Scientist: The target is dTDP-4-dehydrorhamnose 3,5-epimerase: MTEEITRTKFLQPEKKPIDGVIIHPLRVIPDERGRLMEIMRRDDPFFNGFGQVYMTTVYPGVVKAWHYHAVQVDRFTCIKGMIKAVLYDDRENSPTRGALNEIFMGEHNPCLVVIPAGVYHGWKCVGESEAYVVNVPSEPYNRTDPDEYRLDPHVGGIPYDWSRVDG

The starting binder is a nanobody: QVQLVESGGGLVQAGGSLRLSCAASGYTFSIRLRGWFRQAPGKEREGVAAMFLKIGKTLYADSVKGRFTISRDKGKNTVYLQMDSLKPEDTATYYCAADSPVGPGYSDYHWGQGTQVTVSS

Co-folded model of the target and the binder:
Amino acid sequence: MTEEITRTKFLQPEKKPIDGVIIHPLRVIPDERGRLMEIMRRDDPFFNGFGQVYMTTVYPGVVKAWHYHAVQVDRFTCIKGMIKAVLYDDRENSPTRGALNEIFMGEHNPCLVVIPAGVYHGWKCVGESEAYVVNVPSEPYNRTDPDEYRLDPHVGGIPYDWSRVDG
Amino acid sequence: QVQLVESGGGLVQAGGSLRLSCAASGYTFSIRLRGWFRQAPGKEREGVAAMFLKIGKTLYADSVKGRFTISRDKGKNTVYLQMDSLKPEDTATYYCAADSPVGPGYSDYHWGQGTQVTVSS
Repeated sequence: MTEEITRTKFLQPEKKPIDGVIIHPLRVIPDERGRLMEIMRRDDPFFNGFGQVYMTTVYPGVVKAWHYHAVQVDRFTCIKGMIKAVLYDDRENSPTRGALNEIFMGEHNPCLVVIPAGVYHGWKCVGESEAYVVNVPSEPYNRTDPDEYRLDPHVGGIPYDWSRVDG
Repeated sequence: QVQLVESGGGLVQAGGSLRLSCAASGYTFSIRLRGWFRQAPGKEREGVAAMFLKIGKTLYADSVKGRFTISRDKGKNTVYLQMDSLKPEDTATYYCAADSPVGPGYSDYHWGQGTQVTVSS
């Protein structure tokens, strides 16, 4: 009885914009041959060095979360398909501590999301086909001394329910 | 080649205390998370407490905040869960876990065998 009440989907963390997160719209230039979309430029105001570029995918309904970096800044976009990106701010000195942001992005909302260090993040494929995510982090991945910390998306302690939401 | 061994479970009365230990052996240099999970019969496994190694950040489930404390010894190969003010709803199998990142968003995840904690009313 008590467990049923605690499983309701009425829990709603703060939705105010997380301090330091940038949602940068990406321009798509179409013509009869296809389209162009620049992802990131060295002269972008949020550019703070190049670490690496990588691509990762996610199959329909799959969640890749939670990721946390102590130093690395992520700059990522979805170039094919659609994702729900979710960011959670638990930084001790943040004016937006406790805030959670949902960003629906990809082909129908092209943007580059800049995630400062210390902000938890992850994403779920919400379209019907495999989503392609390109990330351009500020640091290269160091396999012997990684700056990556992960929590389980469902049982890791962050209060976010990744399950499907119908309307 | 990481092995985790839990100890310290048992039967305790409500209001009592237990201290769980989790010893790690093998290649531990790239481990970035040590944590405790629990699973009661008929329930899904849930996170209880975690520590991000190297930076020292700790995290707790709301249901255990103020009652449970995760810590480690100075050797950094043993992690503890101090459980105070235990309640019958804390009854579960407790598992320790470790996360070894191997690439962006990819990890080797390691689990202990589990230790039973039973809290009688």

Where does it sit?

Colleague: On target strands and loops bearing aromatic Y68, Y120 and Y149, hydrophobic L151 and V155, and charged D90, D145 and R150. The binder's CDR2 covers those tyrosines, CDR1 reaches D145, and CDR3 runs past the target's Y54, Y141 and E148. Numbering is sequential along each chain, not an antibody scheme. All structures and binding effects here are computed, not measured.

Scientist: What does the binder mutation F52→M do?

Colleague: F52, in CDR2, lies against the target's Y68, Y120, Y149 and L151. The candidate ranks better and becomes the parent sequence. Methionine keeps the tyrosines, while binder L33 takes over L151 and binder R32 settles against target D145. A flexible chain may fit here more easily than a rigid ring.

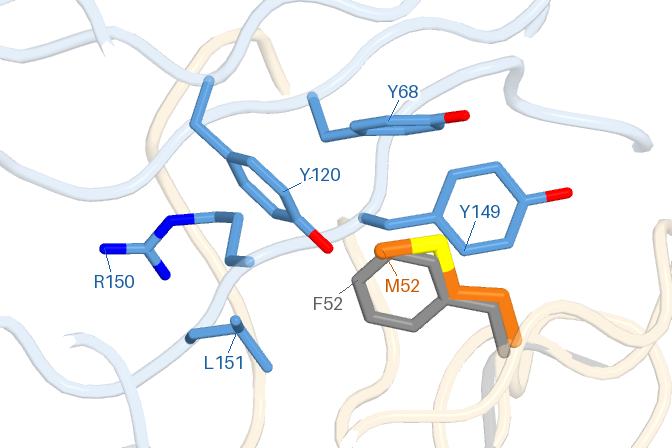
F52→M beside target Y68, Y120, Y149 and L151, with the old side chain gray, the new one orange and target residues blue. The close-ups each come from a single predicted structure, whose polar contacts are dashed; the text follows the consensus of the predictions, so the two can differ.

Scientist: And S30→P/M52→Y?

Colleague: S30, in CDR1, grazes the target's R143 and P146, and M52 sits among the tyrosines. This ranks far worse. The pose shifts: P30 meets target T144, Y52 moves to target R150 and L151, and binder R32 loses its salt bridge to D145. Tyrosine may be too bulky, though proline could share the blame.

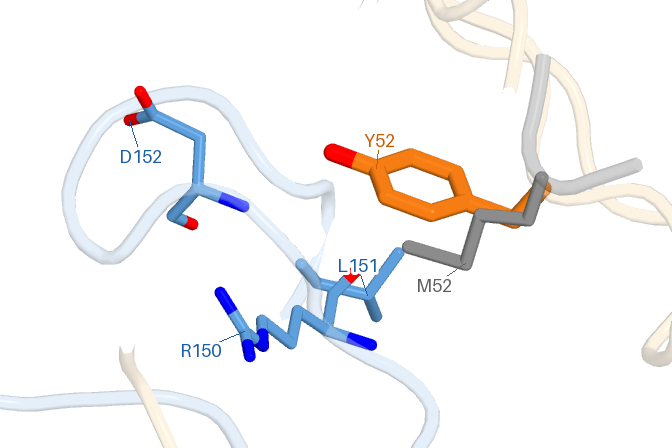
M52→Y near target R150, L151 and D152, with the old binder laid onto the new pose.

Scientist: What about V102→R in CDR3?

Colleague: V102 only brushes the target's Y141. The mutation is predicted to be harmless but no help, so the parent sequence stays. Arginine is just as loosely engaged, suggesting that this side chain contributes little.

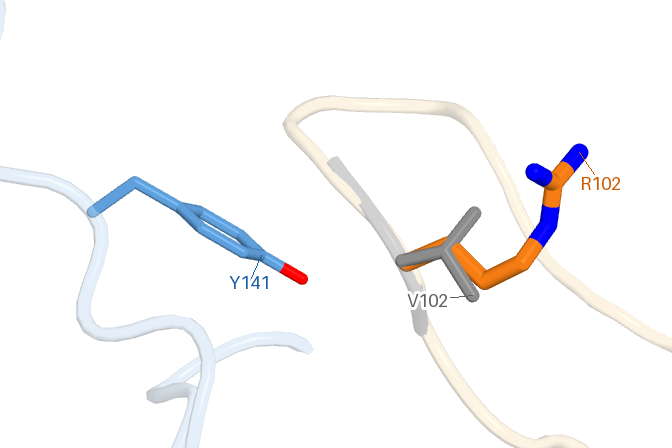
V102→R beside target Y141.

Scientist: How does M52→Y/P101→W fare?

Colleague: M52 contacts the tyrosine cluster, and P101, in CDR3, rests on the target's P146 and E148. The calculation strongly disfavors the pair. No reliable pose emerges, so crowding by the large rings is only a guess.

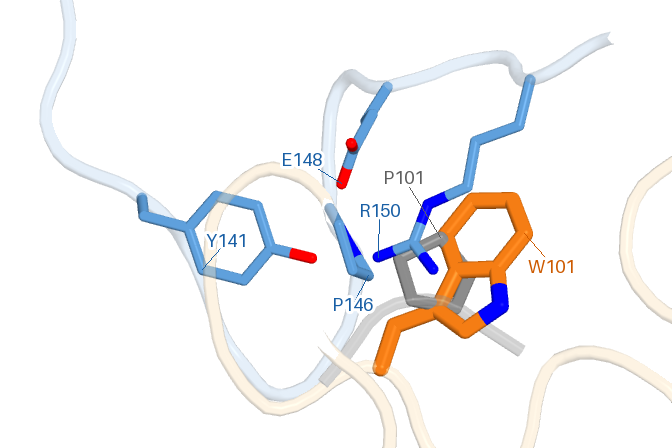
P101→W with target Y141, P146, E148 and R150.

Scientist: And P104→G?

Colleague: P104, in CDR3, leans on the target's Y54 and Y141. Glycine is predicted to impair binding. It makes only glancing contact with target Y54 and E148, although neighboring binder residues gain backbone hydrogen bonds. Those apparently cannot replace proline's nonpolar surface and stiffness.

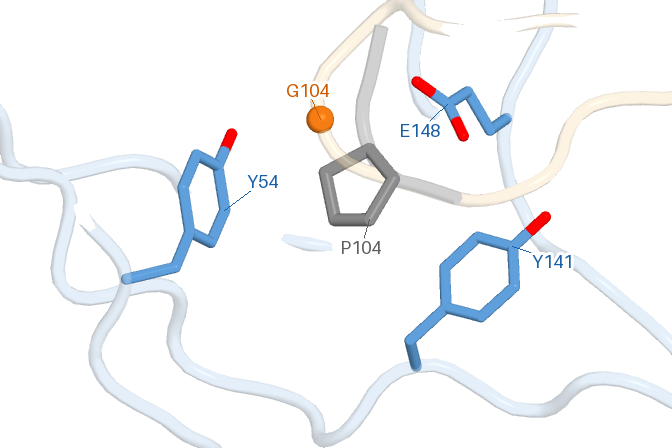
P104→G with target Y54, Y141 and E148.

Scientist: What happens with F29→D/L33→V in CDR1?

Colleague: F29 skims the target's T144, and L33 contacts its L151. The pair is predicted to improve binding and joins the parent sequence. D29 has no stable partner, while V33 meets target Y149. Binder F37 reaches target D152 and binder D99 gains a salt bridge to R150, though P101 loses target E148. The smaller valine may seat the binder better, but neither mutation is tested alone.

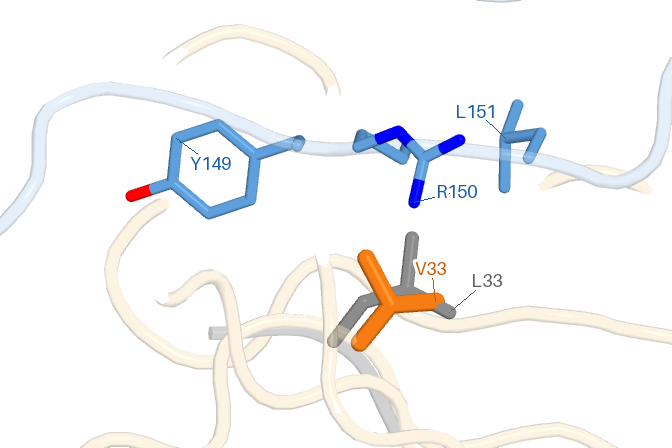
L33→V beside target Y149, R150 and L151.

Scientist: And A50→Y/V102→R?

Colleague: A50, in CDR2, hardly reaches the target's L151, and V102 hardly reaches its Y141. The calculation favors this candidate, and both mutations carry forward. Y50 lies across target L151 and V155, while R102 stays peripheral. Since V102→R alone makes no difference in an earlier parent sequence, the gain probably comes from tyrosine covering hydrophobic surface beyond alanine's reach.

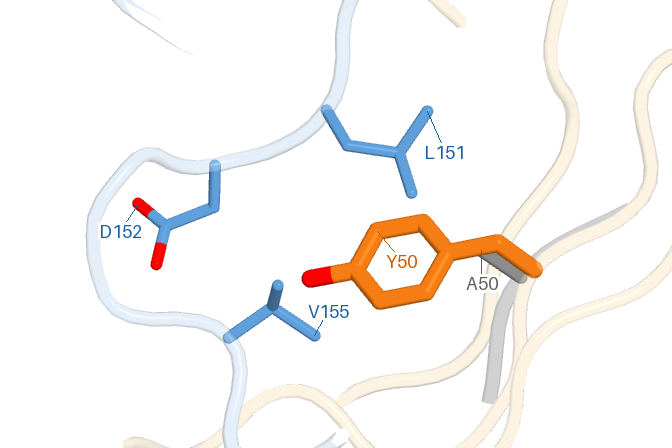
A50→Y with target L151, D152 and V155.

Scientist: What does L53→Q do?

Colleague: L53, in CDR2, has only marginal contact with the target's Y149. The candidate ranks about the same and is not kept. Glutamine is equally detached, which may explain why its polarity is tolerated.

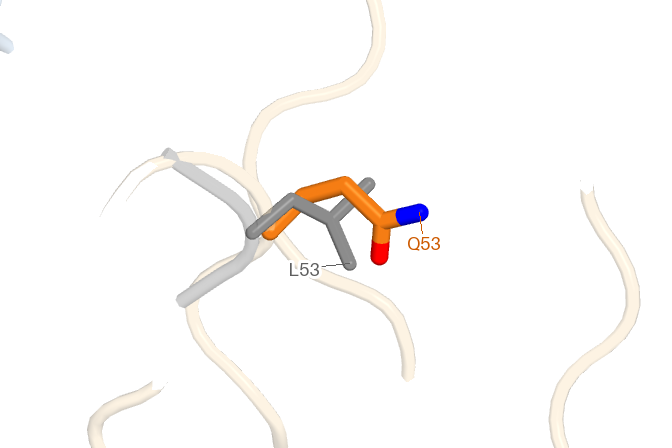
L53→Q, with no target residue near enough to draw.

Scientist: How about P101→V?

Colleague: P101 now rests on the target's P146. Valine ranks worse, even though it keeps that contact and adds target Y141. The contacts don't explain this; perhaps proline's ring holds CDR3 in a useful shape.

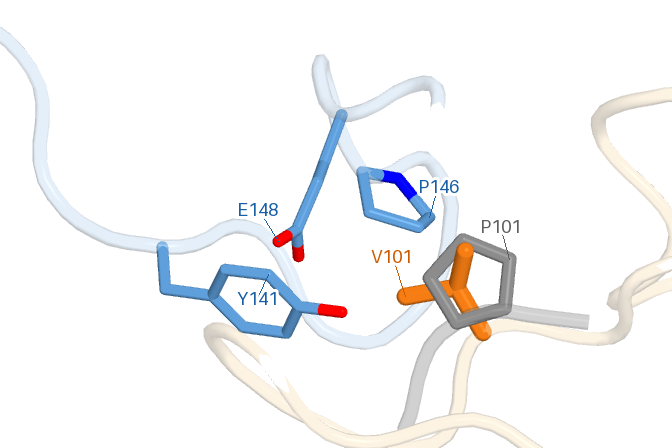
P101→V with target Y141, P146 and E148.

Scientist: And R32→H/V33→M?

Colleague: In CDR1, R32 lies along the target's D145, P146 and Y149, with a salt bridge to D145 and a hydrogen bond to the P146 backbone. V33 also touches Y149. The pair is predicted to be very harmful. Histidine keeps everything but the salt bridge, methionine adds target L151, and binder K57 loses its hydrogen bond to target D90. Lost charge pairing is a plausible cause, as is extra bulk at 33.

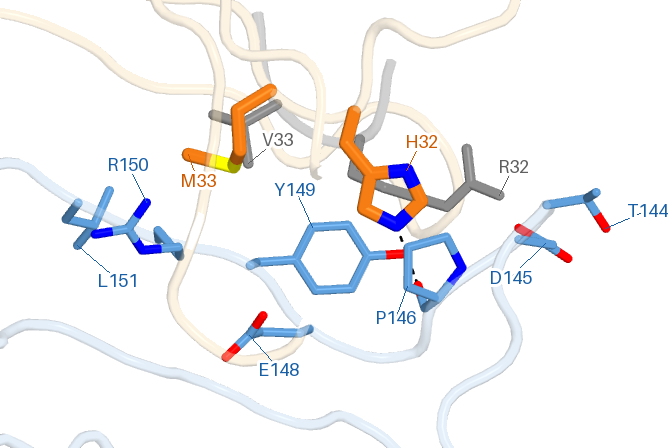
R32→H/V33→M with target D145, P146, Y149 and L151.

Scientist: What about V33→G alone?

Colleague: V33 sits against the target's Y149, and the mutation is disfavored by the calculation. Glycine finds no lasting partner. Binder R32 also loses its hydrogen bond to P146, and binder Y50 and I55 lose target V155 and Y149, respectively. Valine seems to brace the surrounding interface.

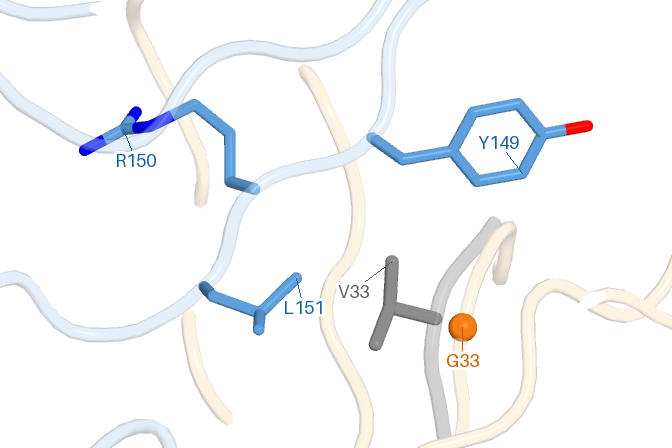
V33→G near target Y149, R150 and L151.

Scientist: And M52→V/P104→D?

Colleague: M52 touches the target's Y68, Y120 and Y149, and P104 its Y54 and Y141. This candidate ranks far worse. It yields no trustworthy pose to interpret. Valine may be too short, or aspartate too polar for an aromatic surface.

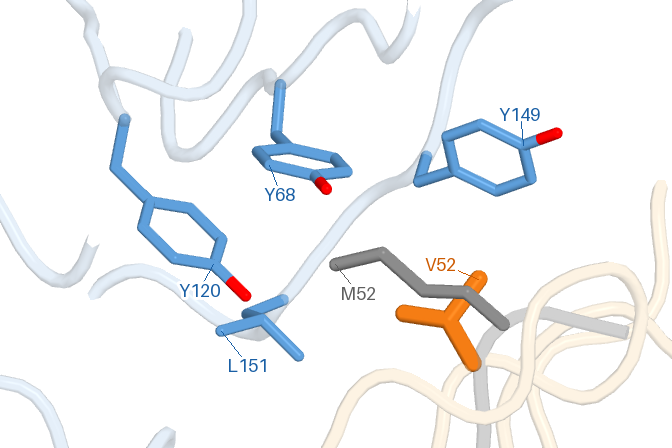
M52→V with target Y68, Y120, Y149 and L151.

Scientist: What does R32→E/G105→Q do?

Colleague: R32 pairs with the target's D145, and the backbone of G105, in CDR3, hydrogen-bonds to its E148. Together the mutations are predicted to impair binding. E32 still touches target P146 and Y149 but loses the salt bridge and hydrogen bond. Q105 adds hydrogen bonds to target Y54, H67 and R150. Placing an acid near D145 may outweigh those gains.

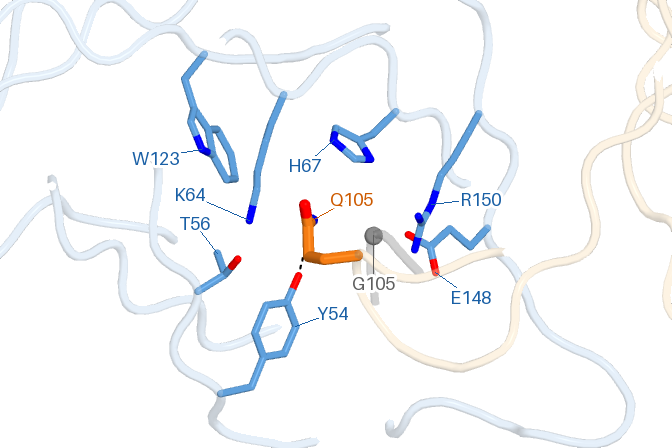
G105→Q with target Y54, T56, H67, E148 and R150.

Scientist: And Y50→P/G103→Q?

Colleague: Y50 covers the target's L151 and V155, while G103, in CDR3, makes a backbone hydrogen bond to its Y141. The pair is strongly disfavored. Q103 keeps that bond, but P50 loses V155, and binder F37 and L59 lose target D152 and V155, respectively. Proline probably covers too little and may distort the backbone, though its effect isn't isolated.

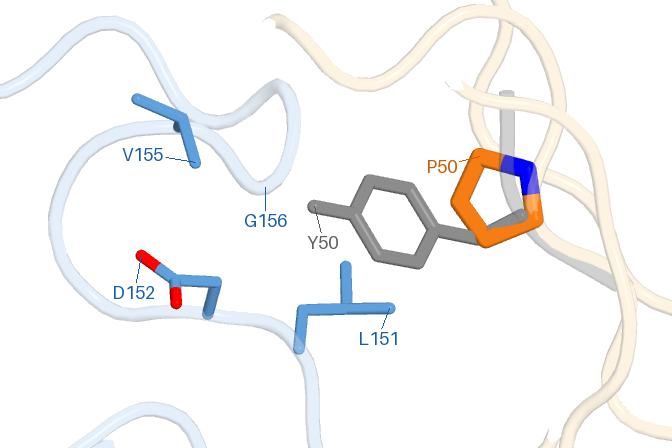
Y50→P with target L151, D152, V155 and G156.

Scientist: How does L59→R/D99→S fare?

Colleague: L59, in CDR2, nestles among the target's L151, V155, G157 and I158. D99, in CDR3, only grazes target R150 in this parent sequence. The candidate is predicted to impair binding greatly. R59 gains a salt bridge to target D90 and a hydrogen bond to the G157 backbone but gives up V155 and I158, and binder S107 loses its hydrogen bond to R150. The new polar contacts may not repay the lost hydrophobic fit, and S99 could also contribute.

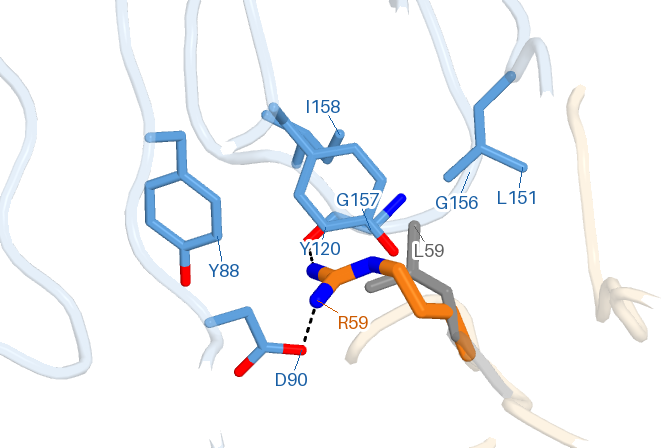
L59→R with target D90, Y120, L151, G157 and I158.

Scientist: What about R32→N/P101→F?

Colleague: Both old residues touch the target's P146, and R32 bridges to its D145. This ranks worse. N32 hydrogen-bonds to the target backbone at P146 and E148 but offers no charge. F101 moves onto target E148 and Y149, and binder G103 loses its bond to Y141. Either the missing salt bridge or a reshaped CDR3 could be responsible.

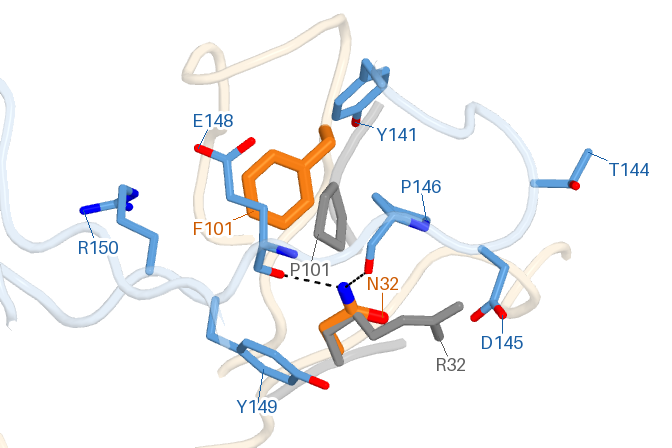
R32→N/P101→F with target Y141, D145, P146, E148 and Y149.

Scientist: And D99→Q/Y106→Q?

Colleague: Both CDR3 residues lie at the fringe of the target's R150. The pair is predicted to be harmful. Q99 now rests against R150, while Q106 stays loosely placed. The contacts offer no clear explanation, though removing a negative charge near arginine might matter.

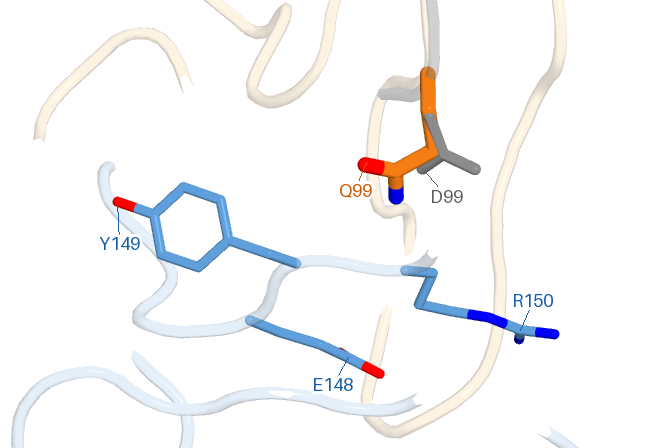
D99→Q with target E148, Y149 and R150.

Scientist: Which design is best overall?

Colleague: The one carrying F29→D/L33→V/A50→Y/F52→M/V102→R. It ranks far better than the start, and its interface is predicted with confidence: QVQLVESGGGLVQAGGSLRLSCAASGYTDSIRVRGWFRQAPGKEREGVAYMMLKIGKTLYADSVKGRFTISRDKGKNTVYLQMDSLKPEDTATYYCAADSPRGPGYSDYHWGQGTQVTVSS

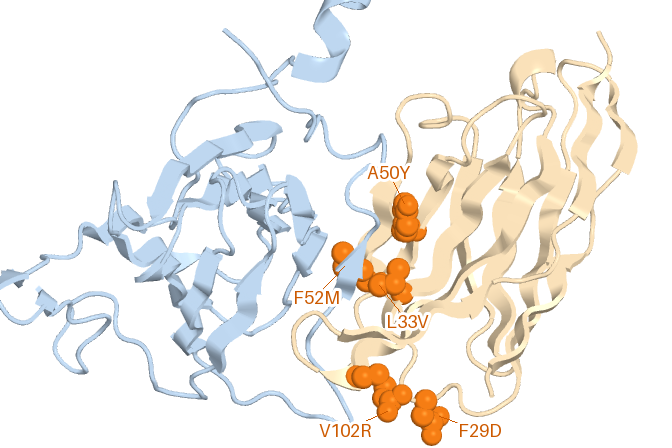
The final complex, with the target pale blue, the binder pale orange and side chains that differ from the start as orange spheres.

Scientist: So what does this target want from a binder?

Colleague: The predictions favor well-fitted nonpolar side chains: flexible M52 against the target's Y68, Y120 and Y149, compact V33 on Y149, and broad Y50 with aliphatic L59 over the target's L151 and V155. They also favor keeping positive R32 opposite target D145, though it is only ever changed alongside another residue. Binder K57 similarly pairs with target D90 but is never varied. In CDR3 they favor prolines at 101 and 104, while binder positions 53 and 102 tolerate the polar replacements tried.

They disfavor glycine at 33 or 104, and candidates that remove the positive charge at 32, put tyrosine or valine at 52 or proline at 50, or bring charge to 59 or 104. Extra hydrogen bonds or salt bridges do not ensure better predicted binding when existing contacts are given up for them.